# Nanobody substitutions against an ATP-grasp domain-containing protein

Target, an ATP-grasp domain-containing protein from the Terrabacteria group (possibly a single domain): MSYKNTFILISEDSPVESAVIPMSRKEKATIASIEYELIYNNPYKYTQDDVQFQTYVIKNEIESDQLDELREQFFSKPKACFRASPLVKKYGWGIHYNEEGKVSIYEMNSRPYHQFLHSDETTILKGMRSKRK

Starting nanobody, numbered sequentially rather than by an antibody scheme: QVQLQESGGGLVQPGGSLTLSCAASGYTAVLQTMGWFRQAPGKENEGVAAIRVKSGRTTYADSVKGRFTISRDNAKDTVYLRMNSLKPEDTAIYYCASQVAVLPPFEGYDYWGQGTQVTVSS

Computed backbone of the complex, before any changes:
Amino acid sequence: MSYKNTFILISEDSPVESAVIPMSRKEKATIASIEYELIYNNPYKYTQDDVQFQTYVIKNEIESDQLDELREQFFSKPKACFRASPLVKKYGWGIHYNEEGKVSIYEMNSRPYHQFLHSDETTILKGMRSKRK
Amino acid sequence: QVQLQESGGGLVQPGGSLTLSCAASGYTAVLQTMGWFRQAPGKENEGVAAIRVKSGRTTYADSVKGRFTISRDNAKDTVYLRMNSLKPEDTAIYYCASQVAVLPPFEGYDYWGQGTQVTVSS
């Protein structure tokens, strides 16, 4: 379902020079902030599917005792991968999938980021562009 | 980037009451659940009470059900634990905690306070 041993670089048209923590004063939680908080505090705990489902539930303020059924329904249609995540597109965070497909994030310009970028063992993908070329 | 600060701990007689509070600050918009945990000497940390931020739905450990009440002040990002009919077994350090993911009420908490001591002794 998900990438393994893969690093998604920030998008070529990323607007930032360094990583930005996605949050805003007194606003509702955004997709970026939810993804950040789920992944940053929990390196390699969640898969892409876990994060996408949790972001959906949190963003839409869903209350349900039947989350397993809701999850099956949510994934009954294809979802975009994290190449489309605002973390890589707008906030300067690369996303790494380990051998189990679990994720962590790394700041652009950080030592781990550069190590993944130059690794022969890691598949490298670019974040999706925000605008067409 | 959330900070949690507990207050209200202290010494109380068996059968007495005490109210703990926990103020959340920072980017609280991402928080889904706030809860109370406790750790007695020589015991593991255990969940006590949890409240869903949006709905107000509550969950309690069996050992405190009927005696403890968790509530939340929406305007202040503050949760309370009202503890009635206190027993010596309730003696512990009480921790406020908060959960970003929507998970079972006592699992996967991301942010923790420093703890406040509650001592129930005659």

All structures and effects on binding were computed, not measured.

## CDR2 and its neighbouring loops

Trial 1 introduced Lys54→Tyr in CDR2 of the starting design, and predicted binding was weaker. Lys54 had formed a salt bridge with target Glu61, which neutral tyrosine cannot do. Losing that pair was a plausible cause, although the variant could not be placed reliably on the target. The start remained the working design.

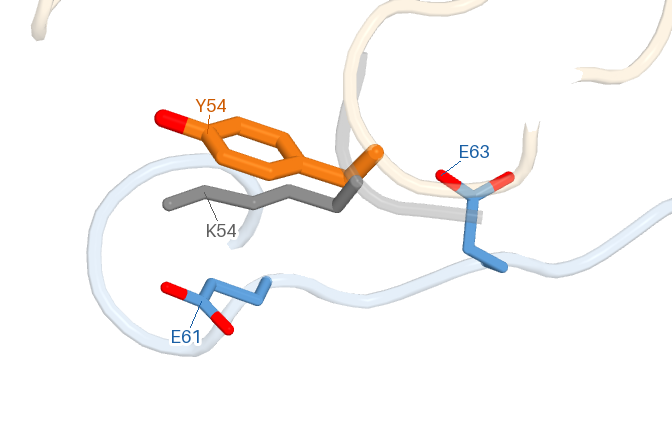
Lys54→Tyr near target Glu61 and Glu63, with the old side chain gray, the new one orange and target residues blue. Here and below, any dashes link polar atoms that lie close in one sampled model; a bond that most other predictions lack is treated as absent in the text.

Trial 2 combined Arg57→His in CDR2 with Val100→Trp in CDR3, for a large predicted loss. Arg57 had paired with target Asp65, and Val100 had rested against Glu37 and Leu38 of a target helix. Histidine is shorter than arginine and mostly uncharged, while tryptophan could have crowded the helix. No dependable model of the complex emerged, and the effects could not be separated.

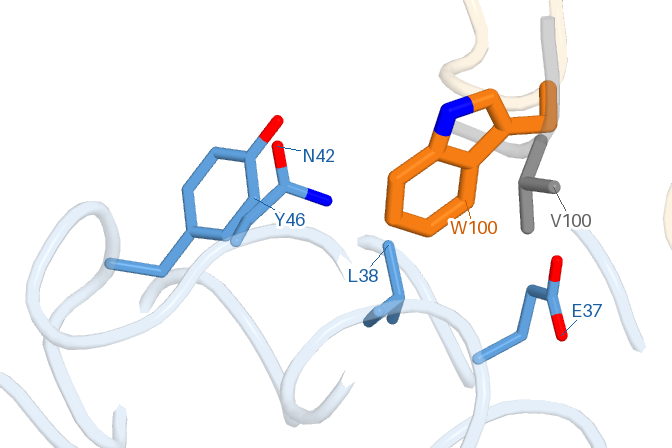
Val100→Trp with target Glu37, Leu38, Asn42 and Tyr46.

In trial 3, Ala29→Pro in CDR1 was predicted to be tolerated. The binder's alanine had only grazed Glu27 and Ala29 of a target loop. Proline lay more firmly against target Glu27, but this peripheral contact brought no evident benefit and was not adopted.

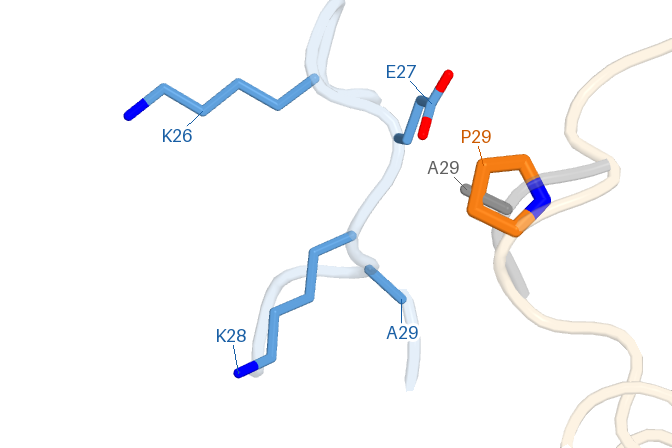
Ala29→Pro beside target residues Lys26 to Ala29.

Trial 4 paired Ser55→Arg in CDR2 with Ala101→His in CDR3, and the variant was predicted to bind much more weakly. Ser55 had sat against target Glu63, and Ala101 against target Gln54. Arginine might seem suited to a glutamate neighbour, but both replacements added bulk where small residues had fitted. With the binding geometry unresolved, crowding at either site remained conjecture.

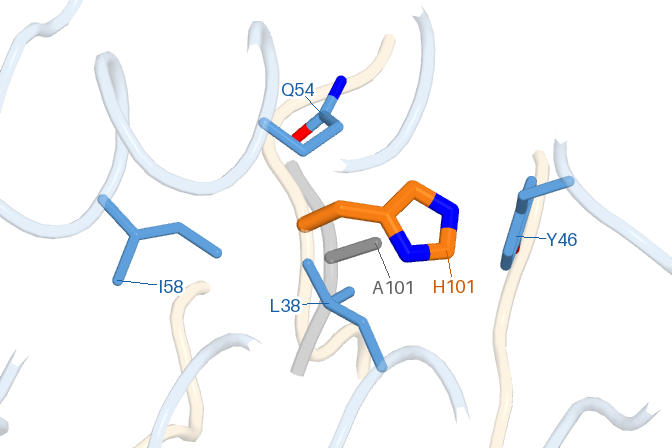
Ala101→His with target Leu38, Tyr46, Gln54 and Ile58.

## CDR3 and the target helices

Trial 5 made Tyr111→Phe in CDR3, and predicted binding was essentially unchanged. Removing the hydroxyl eliminated hydrogen bonds to target Glu37 and Asn41. The ring packed against Asn41 instead, and binder Val30 picked up contact with target Ser33. The hydrogen bonds apparently contributed little net benefit, or the new packing offset their loss. The substitution was not kept.

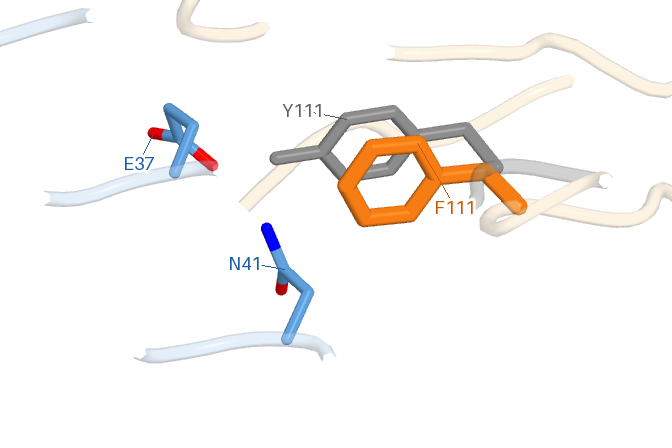
Tyr111→Phe beside target Glu37 and Asn41.

Trial 6 joined Ala29→Glu in CDR1 to Val100→Trp, a combination predicted to be severely damaging. No reliable arrangement of the complex was found. Glutamate would have put a negative charge near target Glu27, and tryptophan again replaced the compact valine facing target Glu37 and Leu38. Its presence in trial 2 as well cast suspicion on Trp100, but it was never tested alone.

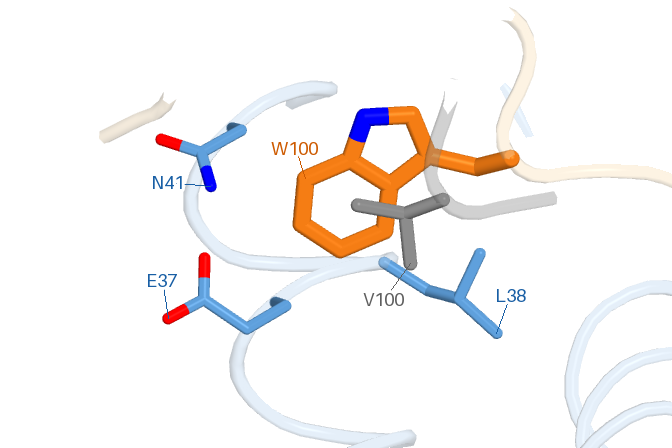
Val100→Trp with target Glu37, Leu38 and Asn41.

In trial 7, Ala101→Pro had little predicted effect. Proline preserved alanine's contact with target Gln54 and also reached target Leu38. The site evidently had room for a small nonpolar ring, but with no clear gain the working design retained alanine.

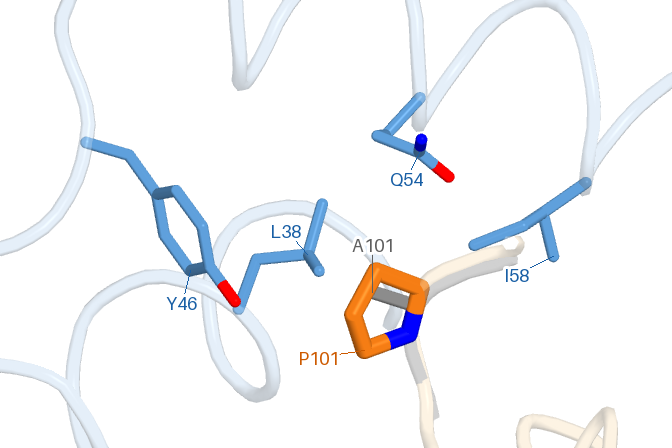
Ala101→Pro among target Leu38, Tyr46, Gln54 and Ile58.

Trial 8 tested Tyr111→Asn, which was predicted to be tolerated. The shorter side chain gave up the hydrogen bonds to target Glu37 and Asn41 and made no lasting contact of its own. Neither tyrosine's hydroxyl nor its ring therefore seemed essential. The working design was unchanged.

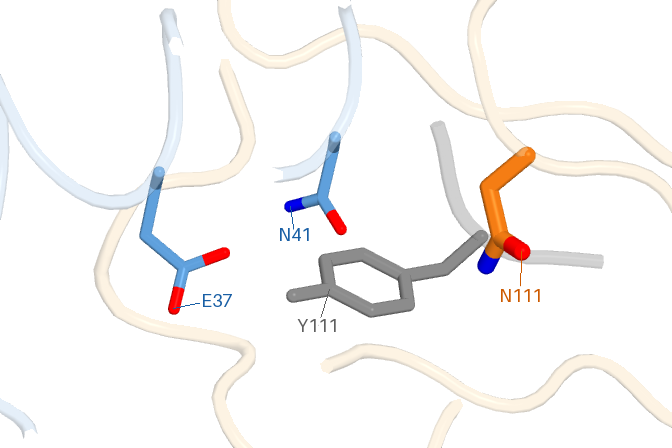
Tyr111→Asn near target Glu37 and Asn41.

Trial 9 combined Lys54→Asp with Val102→Met in CDR3, and predicted binding was far weaker. Aspartate replaced the salt bridge to target Glu61 with a likely repulsion, consistent with the loss in trial 1. Val102 had packed against target Val57 and hydrogen-bonded through its backbone to target Gln54. The variant's position on the target was uncertain, and methionine's share of the loss was unknown.

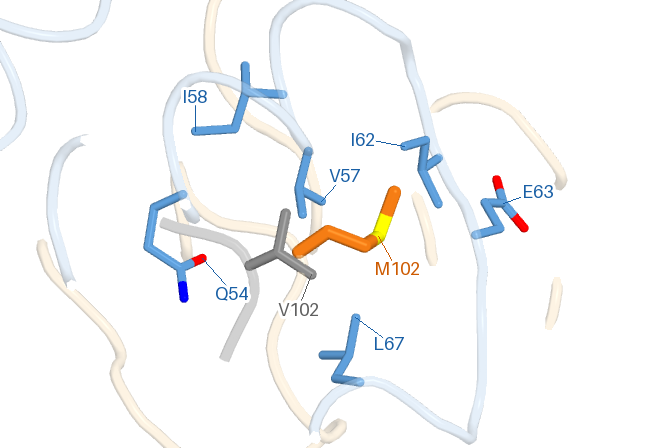
Val102→Met with target Gln54, Val57, Ile58, Ile62, Glu63 and Leu67.

In trial 10, Leu103→Tyr and Asp110→Tyr, both in CDR3, gave a large predicted loss. Leu103 had only brushed target Tyr46 and Gln54, whereas Asp110 had hydrogen-bonded to target Asn42. The aromatic rings may have disrupted that bond or the shape of CDR3, but no trustworthy structure was obtained to distinguish these possibilities.

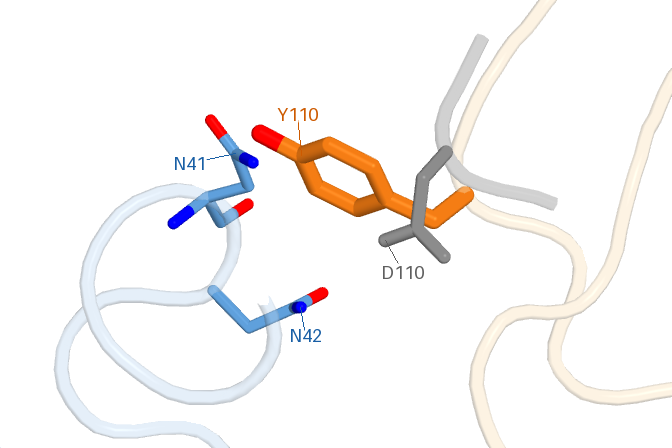
Asp110→Tyr beside target Asn41 and Asn42.

## The target loop around Glu63

Trial 11 introduced Ser55→Gly and Arg57→Ser, leaving predicted binding about the same. Gly55 replaced serine's packing against target Glu63 with a backbone hydrogen bond, while Ser57 lost the salt bridge to target Asp65 and found no stable partner. That bridge thus appeared dispensable, at least alongside Gly55, adding to the suspicion of Trp100 in trial 2. Neither substitution was retained.

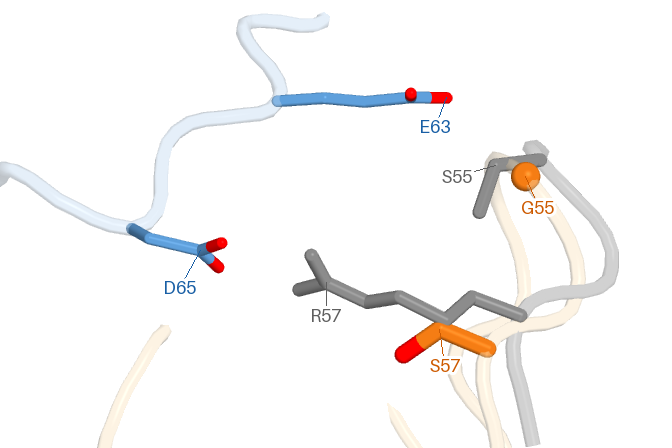
Ser55→Gly and Arg57→Ser with target Glu63 and Asp65.

In trial 12, Val102→Phe was predicted to be neutral. Phenylalanine maintained the backbone hydrogen bond to target Gln54 and the contact with Val57, and extended to target Glu63 and Leu67. Binder Ser55 also formed a hydrogen bond to Glu63. There was room for a larger side chain, yet filling it with a hydrophobic ring did not appear to help, and valine stayed.

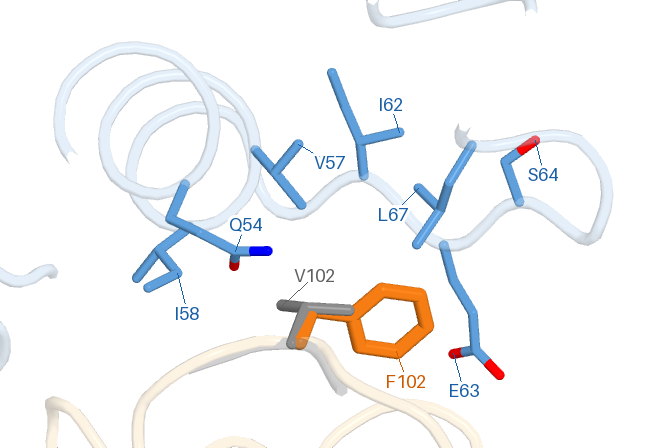
Val102→Phe with target Gln54, Val57, Ile58, Ile62, Glu63, Ser64 and Leu67.

## CDR1 and CDR3 across the target face

Trial 13 made Tyr27→Asn in CDR1, and the variant was predicted to bind more tightly. Tyrosine had lain against target Met23, Ser24 and Ser33, hydrogen-bonding to the last. Asparagine kept the Met23 contact and hydrogen-bonded to the target backbone at Pro22 and Ser24, as well as to Glu37. Binder Ala29 settled against target Ala29, and binder Val30 against target Ser33 and Ile34. The small amide, both a donor and an acceptor, probably linked the target's loop and helix while letting CDR1 sit closer. This variant became the working design.

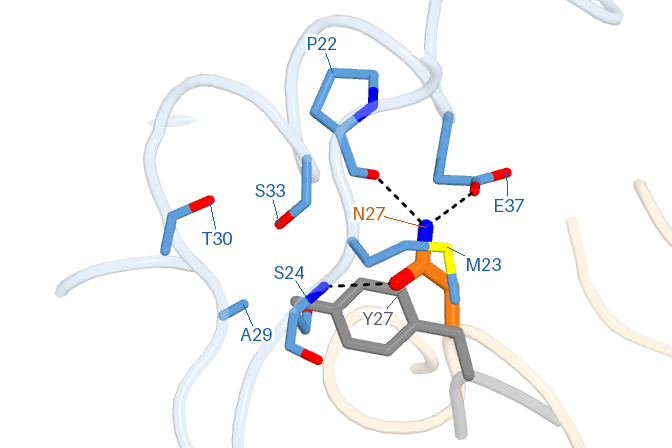
Tyr27→Asn with target Pro22, Met23, Ser24, Ala29, Thr30, Ser33 and Glu37.

Trial 14 repeated Tyr111→Asn, now alongside Asn27, and it was predicted to be advantageous. Tyrosine's hydrogen bonds to target Glu37 and Asn41 gave way to only a marginal contact with Asn41. However, binder Asn27 gained a further hydrogen bond to target Ser24, and binder Asp110 packed against target Asn41 and Asn42. The benefit therefore seemed indirect. Because Asn27 now engaged Glu37, the tyrosine may have become a hindrance, which would explain the difference from trial 8. Asn111 was carried forward.

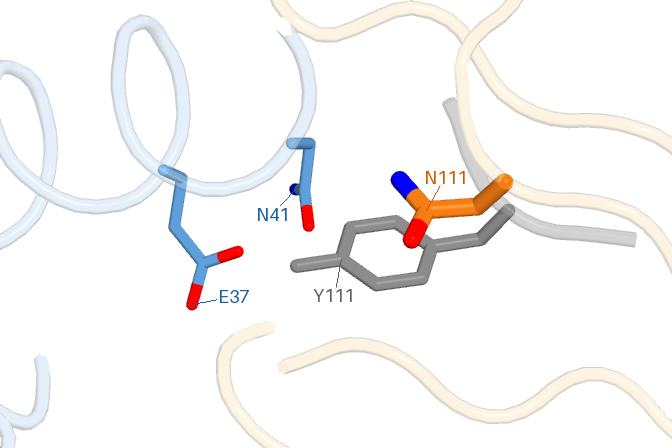
Tyr111→Asn with target Glu37 and Asn41.

Trial 15 combined Val53→Thr in CDR2 with Val102→Gln, and predicted binding was stronger. Neither residue at position 53 made persistent contact with the target. Gln102 preserved valine's contacts with target Gln54 and Val57, reached Glu63 and Leu67, and hydrogen-bonded to the target backbone at Ile62 and Ser64. Binder Arg52 and Ser55 also engaged Glu63, while binder Asp110 lost its packing against target Asn41. Phenylalanine had reached the same residues without benefit, suggesting that glutamine's polar tip mattered, although a contribution from Thr53 could not be excluded. Both substitutions entered the working design.

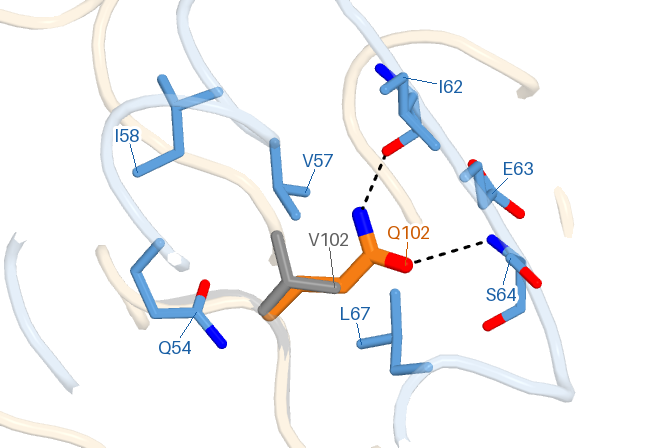
Val102→Gln with target Gln54, Val57, Ile58, Ile62, Glu63, Ser64 and Leu67.

## CDR1 and the target loop around Met23

In trial 16, Asn27→Leu was predicted to be damaging. Leucine resembles asparagine in size but lacks its polar groups. The hydrogen bonds to target Pro22, Ser24 and Glu37 disappeared, leaving only packing against target Ser33. Binder Ala29 shifted from target Ala29 to Glu27, and binder Val30 lost contact with Ser33. Small size alone thus seemed insufficient, and Asn27 was retained.

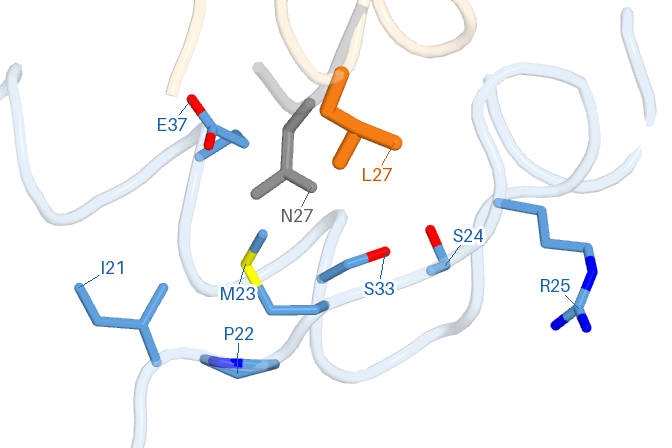
Asn27→Leu with target residues Ile21 to Arg25, Ser33 and Glu37.

Trial 17 introduced Gly26→Arg in CDR1, with no appreciable predicted change. Glycine had scarcely reached target Met23, whereas arginine lay against it, and binder Ala29 gained contact with target Lys28. Arginine formed no salt bridge, and the added packing apparently mattered little. Glycine was kept.

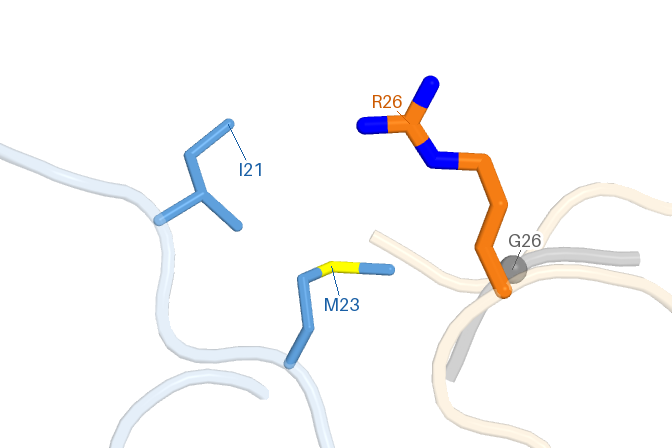
Gly26→Arg beside target Ile21 and Met23.

Trial 18 tested Asn27→Lys, and predicted binding was much weaker. Lysine formed a salt bridge with target Glu37 and still hydrogen-bonded to the Pro22 backbone, while the backbone of binder Gly108 gained a bond to target Lys45. However, the hydrogen bonds to target Ser24 and the Met23 contact were lost, as was the packing of binder Ala29 and Val30 against target Ala29 and Ser33, respectively. The long side chain, which can donate but not accept hydrogen bonds, probably unsettled CDR1 by more than the charge pair could repay. It was not adopted.

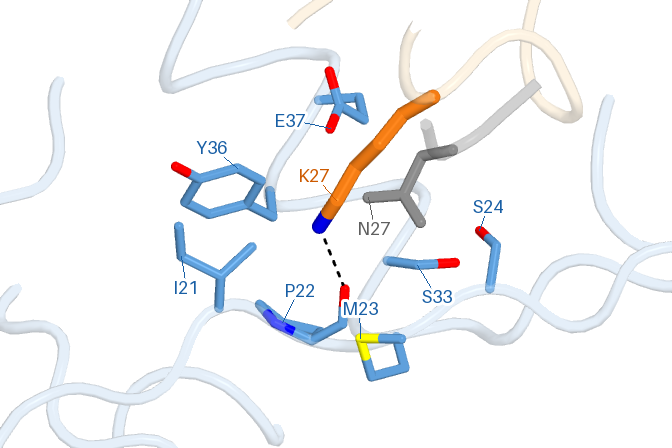
Asn27→Lys with target residues Ile21 to Ser24, Ser33, Tyr36 and Glu37.

## The whole interface

The best design was that of trial 15, carrying Tyr27→Asn, Val53→Thr, Val102→Gln and Tyr111→Asn. It was predicted to bind far more tightly than the start, and its interface was modelled with confidence.

Final nanobody: QVQLQESGGGLVQPGGSLTLSCAASGNTAVLQTMGWFRQAPGKENEGVAAIRTKSGRTTYADSVKGRFTISRDNAKDTVYLRMNSLKPEDTAIYYCASQVAQLPPFEGYDNWGQGTQVTVSS

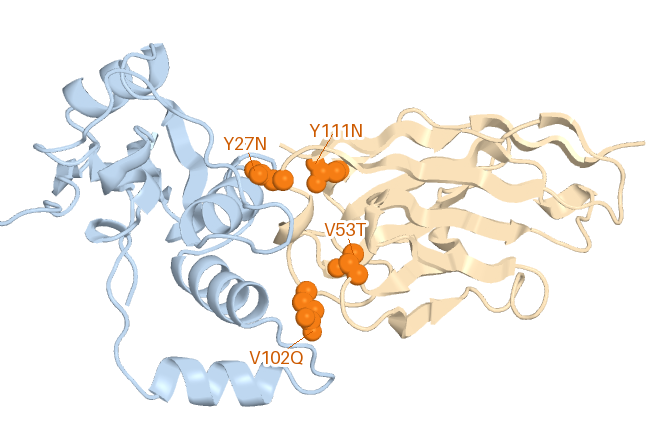
The final complex, with the target pale blue, the binder pale orange and the side chains that differ from the start as orange spheres.

The predictions favored compact or slender polar side chains that hydrogen-bond to the backbone of the target's loops. The clearest case was asparagine at binder position 27, linking target Pro22 and Ser24 to Glu37, where tyrosine, leucine and lysine all did less well. Glutamine at binder position 102, introduced together with Thr53, played a similar role at target Ile62 and Ser64.

Between these anchors, the models favored keeping the small nonpolar binder residues Val30, Val100 and Ala101 against the target helices. They also supported a positive charge at binder position 54, facing target Glu61, whereas Arg57 appeared less important. Binder Asp110 maintained its bond to target Asn42, and once Asn27 was present, asparagine was preferred to tyrosine at position 111.

The predictions argued against removing the charge of Lys54 or trading the hydrogen bonds of Asn27 for a salt bridge. Bulky residues at binder positions 55, 100, 101, 103 and 110 warranted caution, although each was tested only in combination. Extra packing alone, at positions 26, 29, 101 or 102, brought no predicted gain.